A tyrosine sits midway along a strand at the binding site of the target, a PAS domain-containing protein from Acetobacteraceae. Around it lie a leucine-bearing strand, proline-rich loops and a helix carrying an arginine.

Target, possibly a single domain: MTWLPYQRPSSLRALLRTPVLRNLHEAWSGFGSAWHLPTVDQMDAGAPDWDELSLAEVVRHQGSPAFRLVRVGAALSQRAGRPLLEEWIGAAPPHPAEDPLGGAAYAYGRCLATAKPSHEYGHFDFGDGPPLLFERLLLPLGQGLTPTHILCGAVFSGAP

Starting minibinder, 79 residues: MEELTEEQQDFMHQYQQYVYLKSELKKKGYEESEEFKEHLEAQKEQIESFPYSAEEREWLKKQVRSKSSRKYDYDDYDD

Predicted complex (target, then binder):
């Protein structure tokens, strides 16, 4: 089955607007197959600029998945206005600028559960100013068909 | 009770994100900003890419409203 890393062709490719994310998705599709997710090492070699990337480790704890940021690009830290390294997604309260109905936690969880890319237009809400808008692509990475990490590319616009 | 498909859950999540952002922009007075309009349009396009009929979409939107712990001004998509 050659389509595992490739979700609905007409919807995902047509919906990715940012060239960086399109290129990231193409690299991911090129390293993966029906039987193997791309590895962290493959994507590290294929992703020349990590400024807008981050990598989360999947941690299974007491039957619930959690995601710990183990690598964070400089642009993401700067736009968040705080260090993101070692922060948790899914195991900690959402960032105040995120939808409290589990925006990031939902997306990471779906990416893990499906072992397929997740693509979303979202925002961070910092309270007083305009929301910080983003286009986000999550890509499962691992050994075989089991995700061990999630690679995130996020491109921001509308920064206050 | 019927289980929602993975795709239906994705629709509900994206619709909720759209409604929440639209509501927040209105509250903060940014609803006429071209940058935010373009972003909302991208979200709407993604939501519309789901292969659901108008009836299925309305049913899914209703599920979002009934399960939400927050009150929003839920709309049909304005074109």
């Amino acid at each position: 089955m050659t389509w595992l890393p490739y979700q609905r062709p007409s919807s995902l490719r047509a919906l990715l607007r940012t060239p960086v994310l399109r290129n990231l998705h193409e690299a991911w599709s090129g390293f993966g197959s029906a039987w193997h997710l791309p590895t962290v090492d493959q994507m590290d070699a294929g992703a020349p600029d990590w400024d807008e990337l981050s990598l989360a480790e999947v941690v299974r704890h007491q039957g619930s998945p959690a995601f710990r940021l183990v690598r964070v690009g400089a642009a993401l830290s700067q736009r968040a206005g705080r260090p993101l390294l070692e922060e948790w997604i899914g195991a900690a309260p959402p960032h105040p600028a995120e939808d409290p109905l589990g925006g990031a936690a939902y997306a990471y969880g779906r990416c893990l559960a499906t072992a397929k890319p997740s693509h979303e237009y979202g925002h961070f809400d910092f309270g007083d100013g305009p929301p910080l808008l983003f286009e986000r692509l999550l890509l499962p990475l691992g050994q075989g068909l089991t995700p061990t990490h999630i690679l995130c590319g996020a491109v921001f616009s509308g920064a206050p | 009770m019927e289980e929602l498909t993975e795709e239906q859950q994705d629709f509900m999540h994206q619709y909720q994100q759209y409604v929440y952002l639209k509501s927040e922009l209105k509250k903060k007075g940014y609803e006429e900003s071209e940058e935010f309009k373009e972003h909302l349009e991208a979200q709407k396009e993604q939501i519309e890419s789901f292969p659901y009929s108008a009836e299925e979409r309305e049913w899914l939107k209703k599920q979002v409203r009934s399960k939400s712990s927050r009150k929003y001004d839920y709309d049909d998509y304005d074109d």

Every structure and outcome here is computed, with no affinity measurement behind it. The binder's first helix runs from target Arg110 to the loop around Pro131, while its second crosses Leu133 and that central tyrosine, Tyr121. Each design makes replacements in the template, the best binder so far, and is compared with it. Replacements are discarded unless the design becomes the template.

## Design 1: Glu35 and Gln46

If Glu35 to Leu and Gln46 to Phe are introduced into the second helix, binding is predicted to weaken sharply. In the template, Glu35 hydrogen-bonds to the backbone of target Gly158, and Gln46 to target His119. Neither new side chain can do this, but the variant has no reliable placement, so the cause stays open.

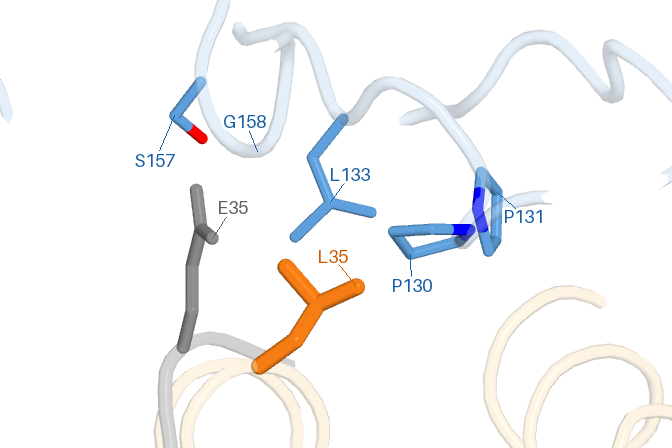
Glu35 to Leu near Leu133, Ser157 and Gly158, with the old side chain gray, the new one orange and target residues blue. Here and below, any dashes link polar atoms that lie close in one sampled model; some don't hold up in repeat predictions, and the text doesn't count them.

## Design 2: Gln9 and Tyr30

Checked computationally, Gln9 to Val with Tyr30 to Met looks like a wash. Val9, in the first helix, keeps a backbone hydrogen bond to target Tyr106 and adds packing there, while neighboring Asp10 loses its bonds to that tyrosine. Met30, in the loop between the helices, covers target Pro130 as tyrosine does.

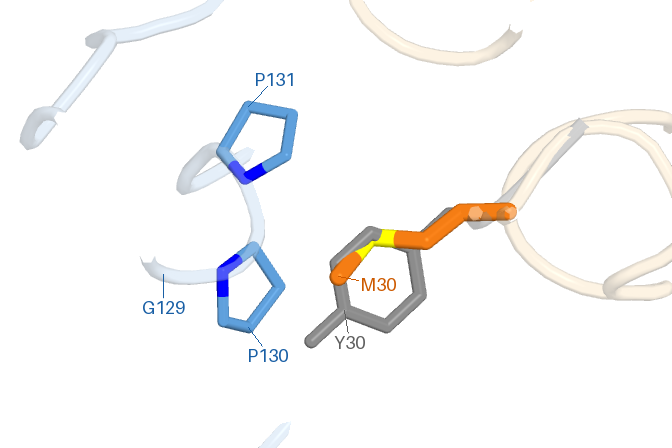
Tyr30 to Met beside target Gly129, Pro130 and Pro131.

## Design 3: Asp10 and Glu35

Introduced together, Asp10 to Phe and Glu35 to Leu give an improved predicted affinity. Phe10, in the first helix, gives up hydrogen bonds to target Tyr106 and a salt bridge to Arg110, resting against both instead. Leu35 trades its bond to target Gly158 for contact with Leu133. Burying nonpolar surface may outweigh the polar losses, though neither replacement is isolated. Leu35 is evidently tolerable, which casts suspicion on Phe46 in design 1. This becomes the template.

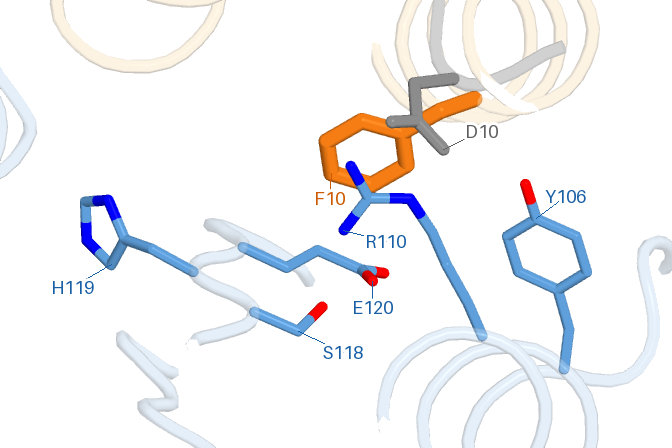
Asp10 to Phe among target Tyr106, Arg110, Ser118 and Glu120.

## Design 4: Ser49 and Arg70

The model suggests that Ser49 to His and Arg70 to Tyr leave affinity about where it was. Serine and histidine both meet target Leu15 from the second helix. Tyr70 reaches target His95 from a loop position that had no stable contact, to no apparent benefit.

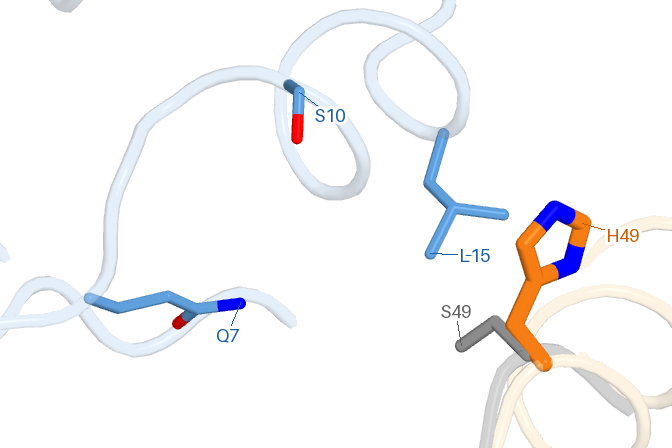
Ser49 to His near target Gln7, Ser10 and Leu15.

## Design 5: Glu41 and Arg70

With Glu41 to Asp and Arg70 to Ile, predicted affinity holds. Either acid at position 41, in the second helix, only grazes target Arg17, and neither residue at 70 keeps a lasting contact. The binder shifts on the target, but both positions appear peripheral.

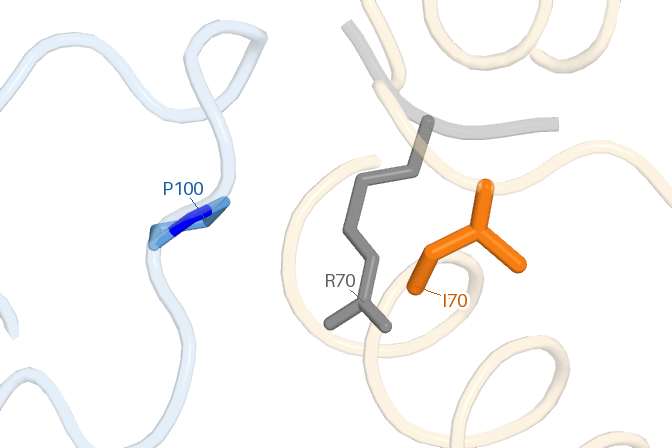
Arg70 to Ile, shown with target Pro100.

## Design 6: Tyr20 and Phe36

Modelled binding for the variant with Tyr20 to Met and Phe36 to Tyr seems stronger than the template's. Tyr36, in the second helix, keeps the ring against target Pro130, Pro131 and Leu133 and adds a hydrogen bond to the Pro131 backbone. Met20, in the first helix, largely gives up contact with target His123. The new hydroxyl is a plausible source of the gain, though it is not tested alone. Both replacements enter the template.

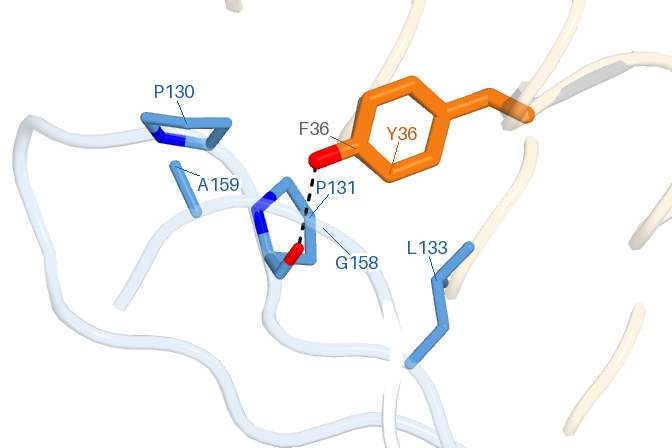
Phe36 to Tyr beside target Pro130, Pro131 and Leu133.

## Design 7: Phe10 and Tyr30

If Phe10 to Trp and Tyr30 to Phe are introduced, binding is expected to stay about the same. The larger ring at 10 spreads beyond target Arg110 to Tyr106, Ala107, Ser118 and Glu120 without evident reward. Phe30 still lies on target Pro130, so the hydroxyl there seems dispensable.

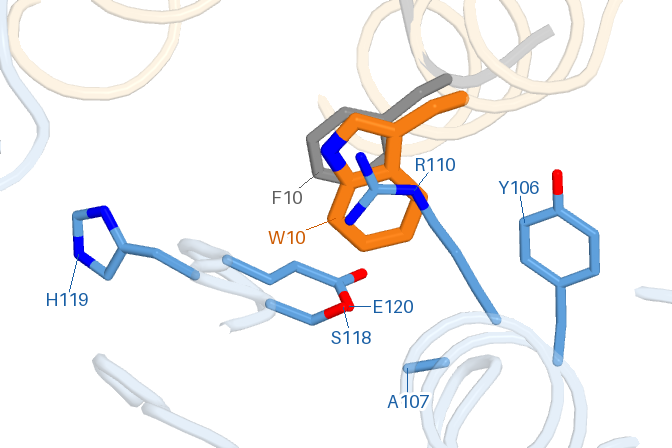
Phe10 to Trp among target Tyr106, Ala107, Arg110, Ser118 and Glu120.

## Design 8: Leu35 and Tyr36

Checked in the model, Leu35 to Ile with Tyr36 to Glu looks like a major downgrade. No dependable binding arrangement emerges. Both template residues rest on target Leu133, and Tyr36 also covers Pro130 and Pro131. A charge probably suits this nonpolar patch badly, though isoleucine, less comfortable in helices than leucine, may contribute.

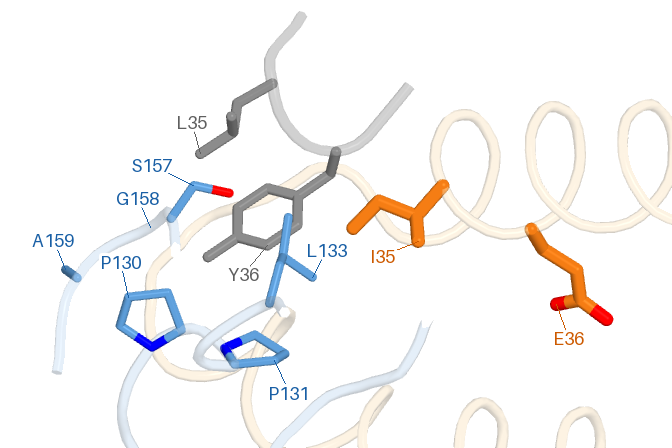
Leu35 to Ile and Tyr36 to Glu, laid onto the template's pose, near target Pro130, Pro131 and Leu133.

## Design 9: Leu25 and Glu45

Together, Leu25 to Phe and Glu45 to Arg give a reduced predicted affinity. Phe25, in the first helix, extends from target Pro131 to Leu133. Arg45, in the second, loses the salt bridge to target Arg17 and only brushes Ala14 and Leu15. Placing a positive charge near that arginine may cost more than the ring adds.

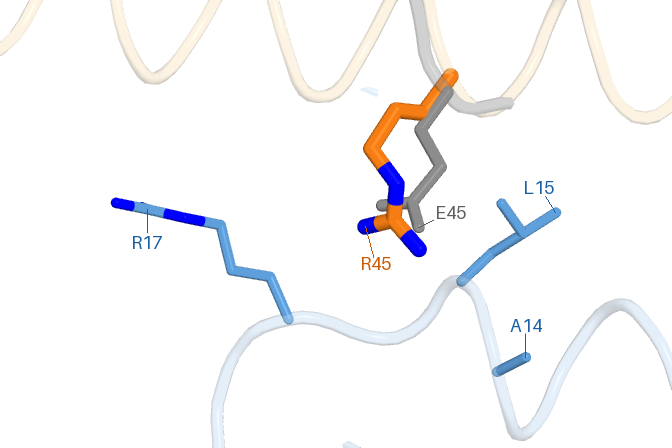
Glu45 to Arg near target Ala14, Leu15 and Arg17.

## Design 10: Leu25 and Gln46

The model suggests that Leu25 to Tyr and Gln46 to Phe leave affinity far lower than before. Tyr25 adds target Pro130, Leu133 and a hydrogen bond to the Pro131 backbone, but binder Leu21 and Leu35 lose contacts on that patch, suggesting crowding. Phe46 lies against target Leu15, His119 and Tyr121 without glutamine's hydrogen bonds. Both Phe46 designs fare very poorly, although either replacement could matter here.

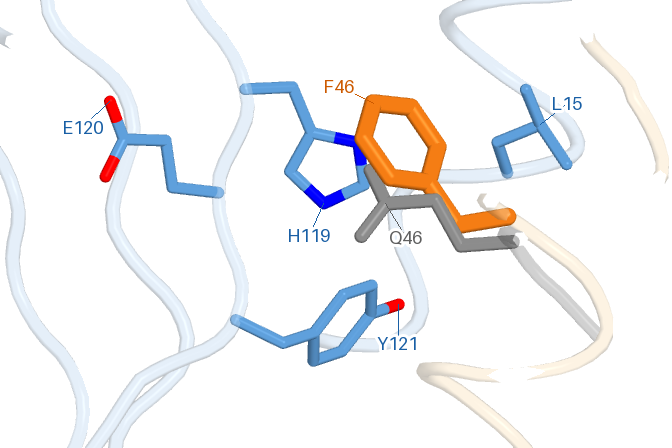
Gln46 to Phe among target Leu15, His119 and Tyr121.

## Design 11: Glu6 and Ala42

When Glu6 to Ile and Ala42 to Glu go into the binder, computed affinity holds. Ile6, early in the first helix, touches target Arg110 and Ala113, while neighboring Glu7 takes over the salt bridge to Arg110. Glu42, in the second helix, stays against target Arg17 and Tyr121 and adds a salt bridge to Arg17, with no net gain.

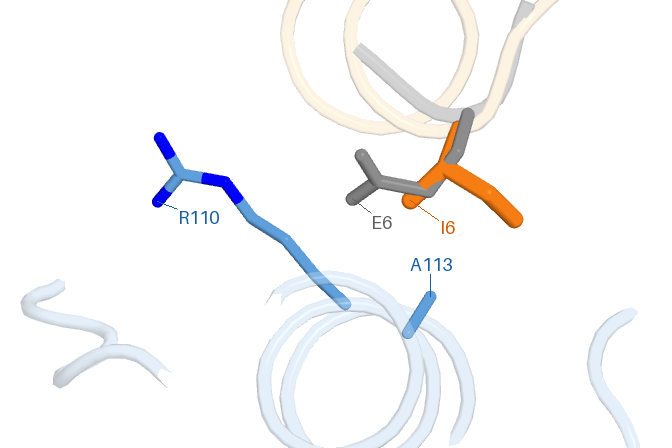
Glu6 to Ile near target Arg110 and Ala113, with the old binder laid onto the new pose.

## Design 12: Glu6 and His39

Predicted binding for the variant with Glu6 to Asp and His39 to Val is far weaker than the template's. The shorter acid loses the salt bridge to target Arg110. Val39, in the second helix, still meets target Tyr121 and Leu133 but cannot reproduce histidine's hydrogen bond to the Gly122 backbone. Since design 11 tolerates losing Glu6, position 39 is the likelier cause.

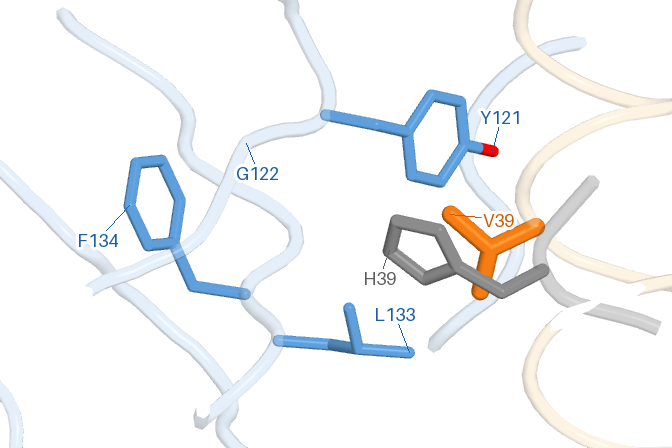
His39 to Val beside target Tyr121, Gly122 and Leu133.

## Design 13: Tyr36 and Glu41

If Tyr36 to Lys and Glu41 to Arg are introduced, binding is expected to weaken greatly. Lys36 retains target Leu133 but loses the prolines and the backbone hydrogen bond. Arg41, like glutamate, scarcely reaches target Arg17. Taken with design 8, this suggests that neither charge can stand in for the ring at 36.

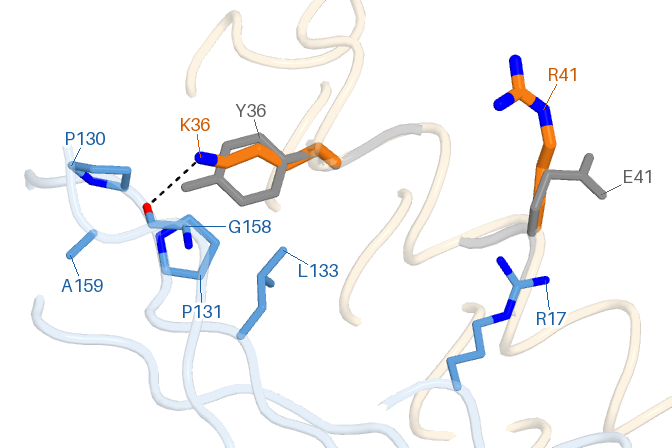
Tyr36 to Lys and Glu41 to Arg, with target Arg17, Pro130, Pro131 and Leu133.

## Design 14: His39 and Glu41

Checked computationally, His39 to Tyr with Glu41 to Tyr looks like a steep downgrade. Tyr39 keeps target Tyr121 and Leu133 but bonds to the backbones of Phe134 and Glu135 instead of Gly122. Binder Gln43 also loses its bond to the Tyr121 backbone, and Tyr41 finds no stable partner. The longer side chain at 39 may disturb the helix's fit along the strand.

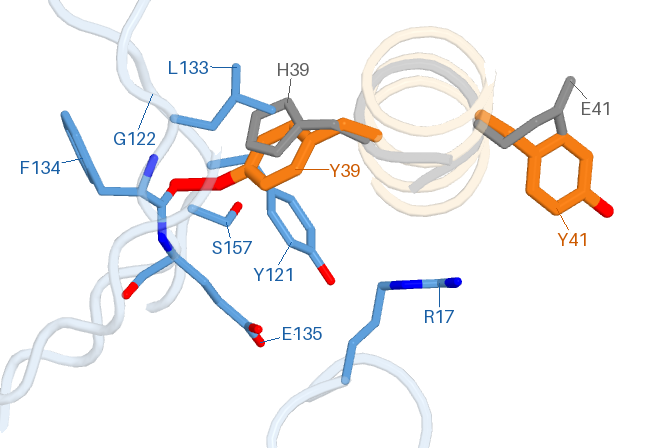
His39 to Tyr and Glu41 to Tyr, with target Arg17, Tyr121, Gly122, Phe134 and Glu135.

## Design 15: Glu38 and Ala42

Introduced into the second helix, Glu38 to Arg and Ala42 to Leu conserve predicted affinity. Position 38 loses only a marginal contact with target Arg17. Leu42 meets target Arg17 and Tyr121 as alanine does, so there seems to be room here but little to gain.

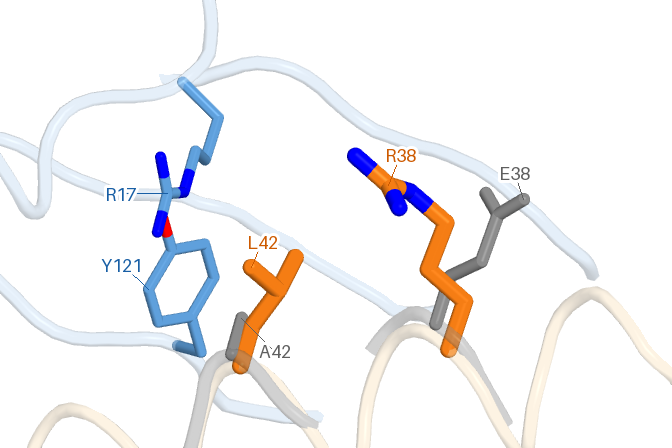
Glu38 to Arg and Ala42 to Leu near target Arg17 and Tyr121.

## Design 16: Gln14 and His39

The model suggests that Gln14 to Asn and His39 to Ile leave affinity much lower. Position 14, in the first helix, only skims the target around Glu120 either way. Ile39 keeps target Leu133 but loses Tyr121 and the Gly122 bond, and binder Leu35, Tyr36 and Gln46 also shed contacts. Every His39 replacement lacks that bond and accompanies a large drop, suggesting that histidine anchors this helix.

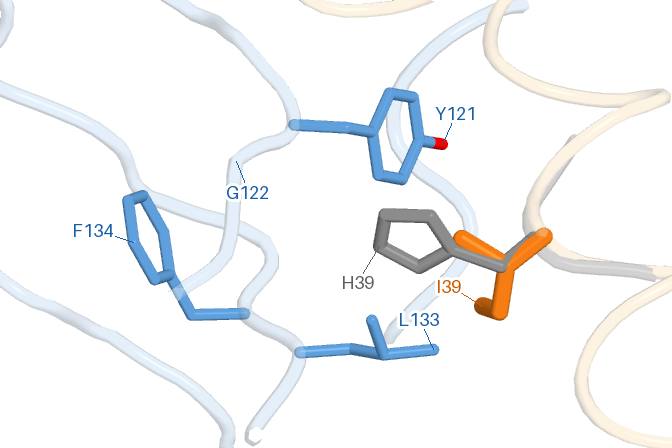
His39 to Ile beside target Tyr121, Gly122 and Leu133.

## Design 17: Glu6 and Gln46

With Glu6 to Ala and Gln46 to Arg, predicted affinity rises. Ala6 stays against target Arg110 while Glu7 assumes the salt bridge, and binder Leu4 and Gln9 engage target His95 and Pro94. Arg46 lies along target Leu15, His119 and Tyr121 without glutamine's hydrogen bonds, so their loss alone cannot explain the Phe46 results. A flexible chain with a polar tip may fit better than a rigid ring. Neither replacement can take sole credit, and both enter the template.

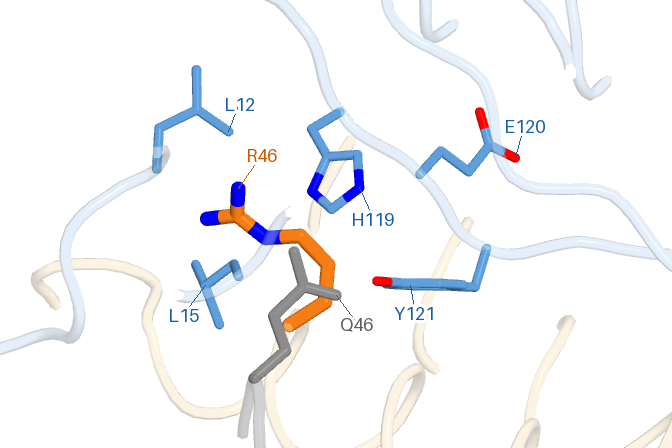
Gln46 to Arg among target Leu15, His119 and Tyr121.

## Design 18: Glu7 and His13

Modelled binding for the variant with Glu7 to His and His13 to Met, both in the first helix, seems weaker than the template's. His7 touches target Tyr6 but gives up the Arg110 salt bridge, and the contacts of binder Leu4 and Gln9 with target His95 and Pro94 disappear. Met13 preserves packing against target Gly103 and Tyr106, making the lost acid the likelier cause.

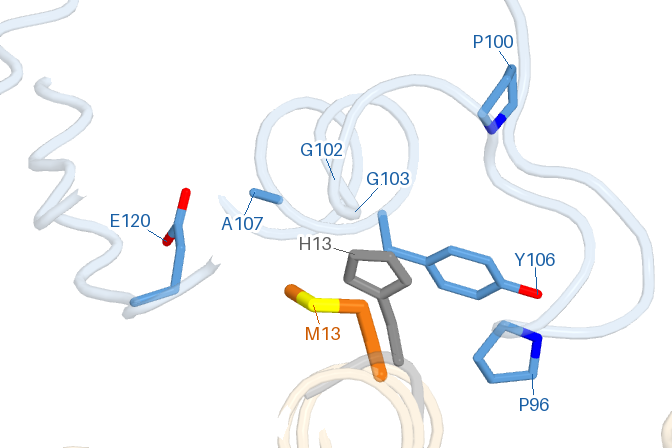
His13 to Met near target Gly103, Tyr106 and Glu120.

## Design 19: Glu7 and Trp59

If Glu7 to Asp and Trp59 to Glu are introduced, binding is predicted to stay about the same. Asp7 preserves the salt bridge to target Arg110, so charge appears to matter more than length here. Position 59, in the third helix, makes no sustained target contact before or after.

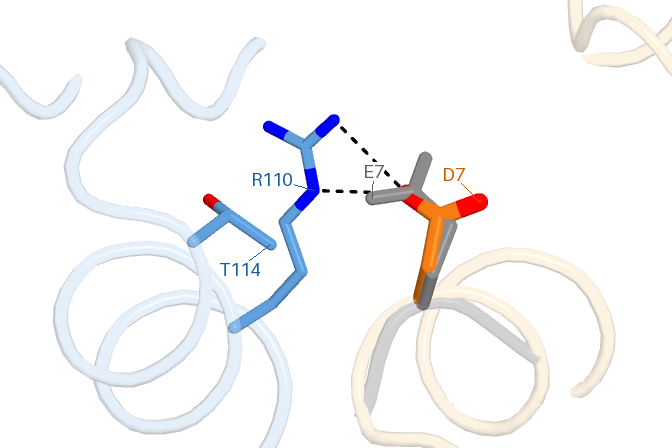
Glu7 to Asp near target Arg110 and Thr114.

## What the target wants

The best binder is design 17, with a confidently modelled interface and far better predicted binding than the start. It carries Glu6 to Ala, Asp10 to Phe, Tyr20 to Met, Glu35 to Leu, Phe36 to Tyr and Gln46 to Arg.

Final sequence: MEELTAEQQFFMHQYQQYVMLKSELKKKGYEESELYKEHLEAQKERIESFPYSAEEREWLKKQVRSKSSRKYDYDDYDD

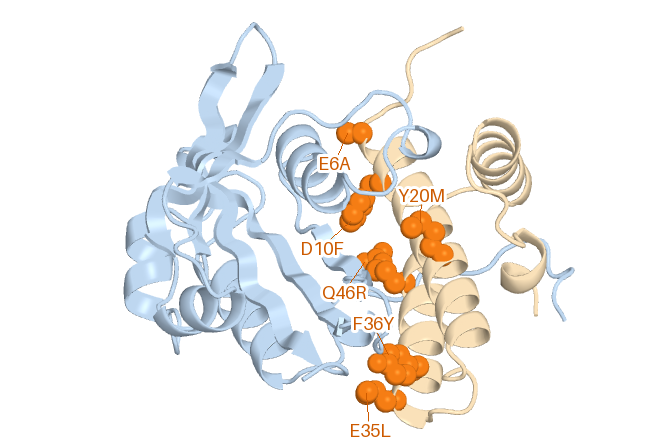
The final complex, target pale blue and binder pale orange, with side chains that differ from the start as orange spheres.

With replacements tested only in pairs, individual preferences remain inferences. In the second helix, the predictions favor histidine at 39, bonded to target Gly122, and tyrosine at 36, covering Pro130, Pro131 and Leu133. They also favor leucine at 35 and a flexible polar residue such as arginine at 46. In the first helix, they favor an aromatic ring at 10 and an acid at 7, both meeting target Arg110. Binder Lys28, paired with target Asp125, and Gln43, bonded to the Tyr121 backbone, are never varied. Positions 30, 42, 49 and 70 appear tolerant.

The predictions argue against replacing His39, putting a charge at 36 or placing phenylalanine at 46, and more tentatively against an aromatic ring at 25 or arginine at 45.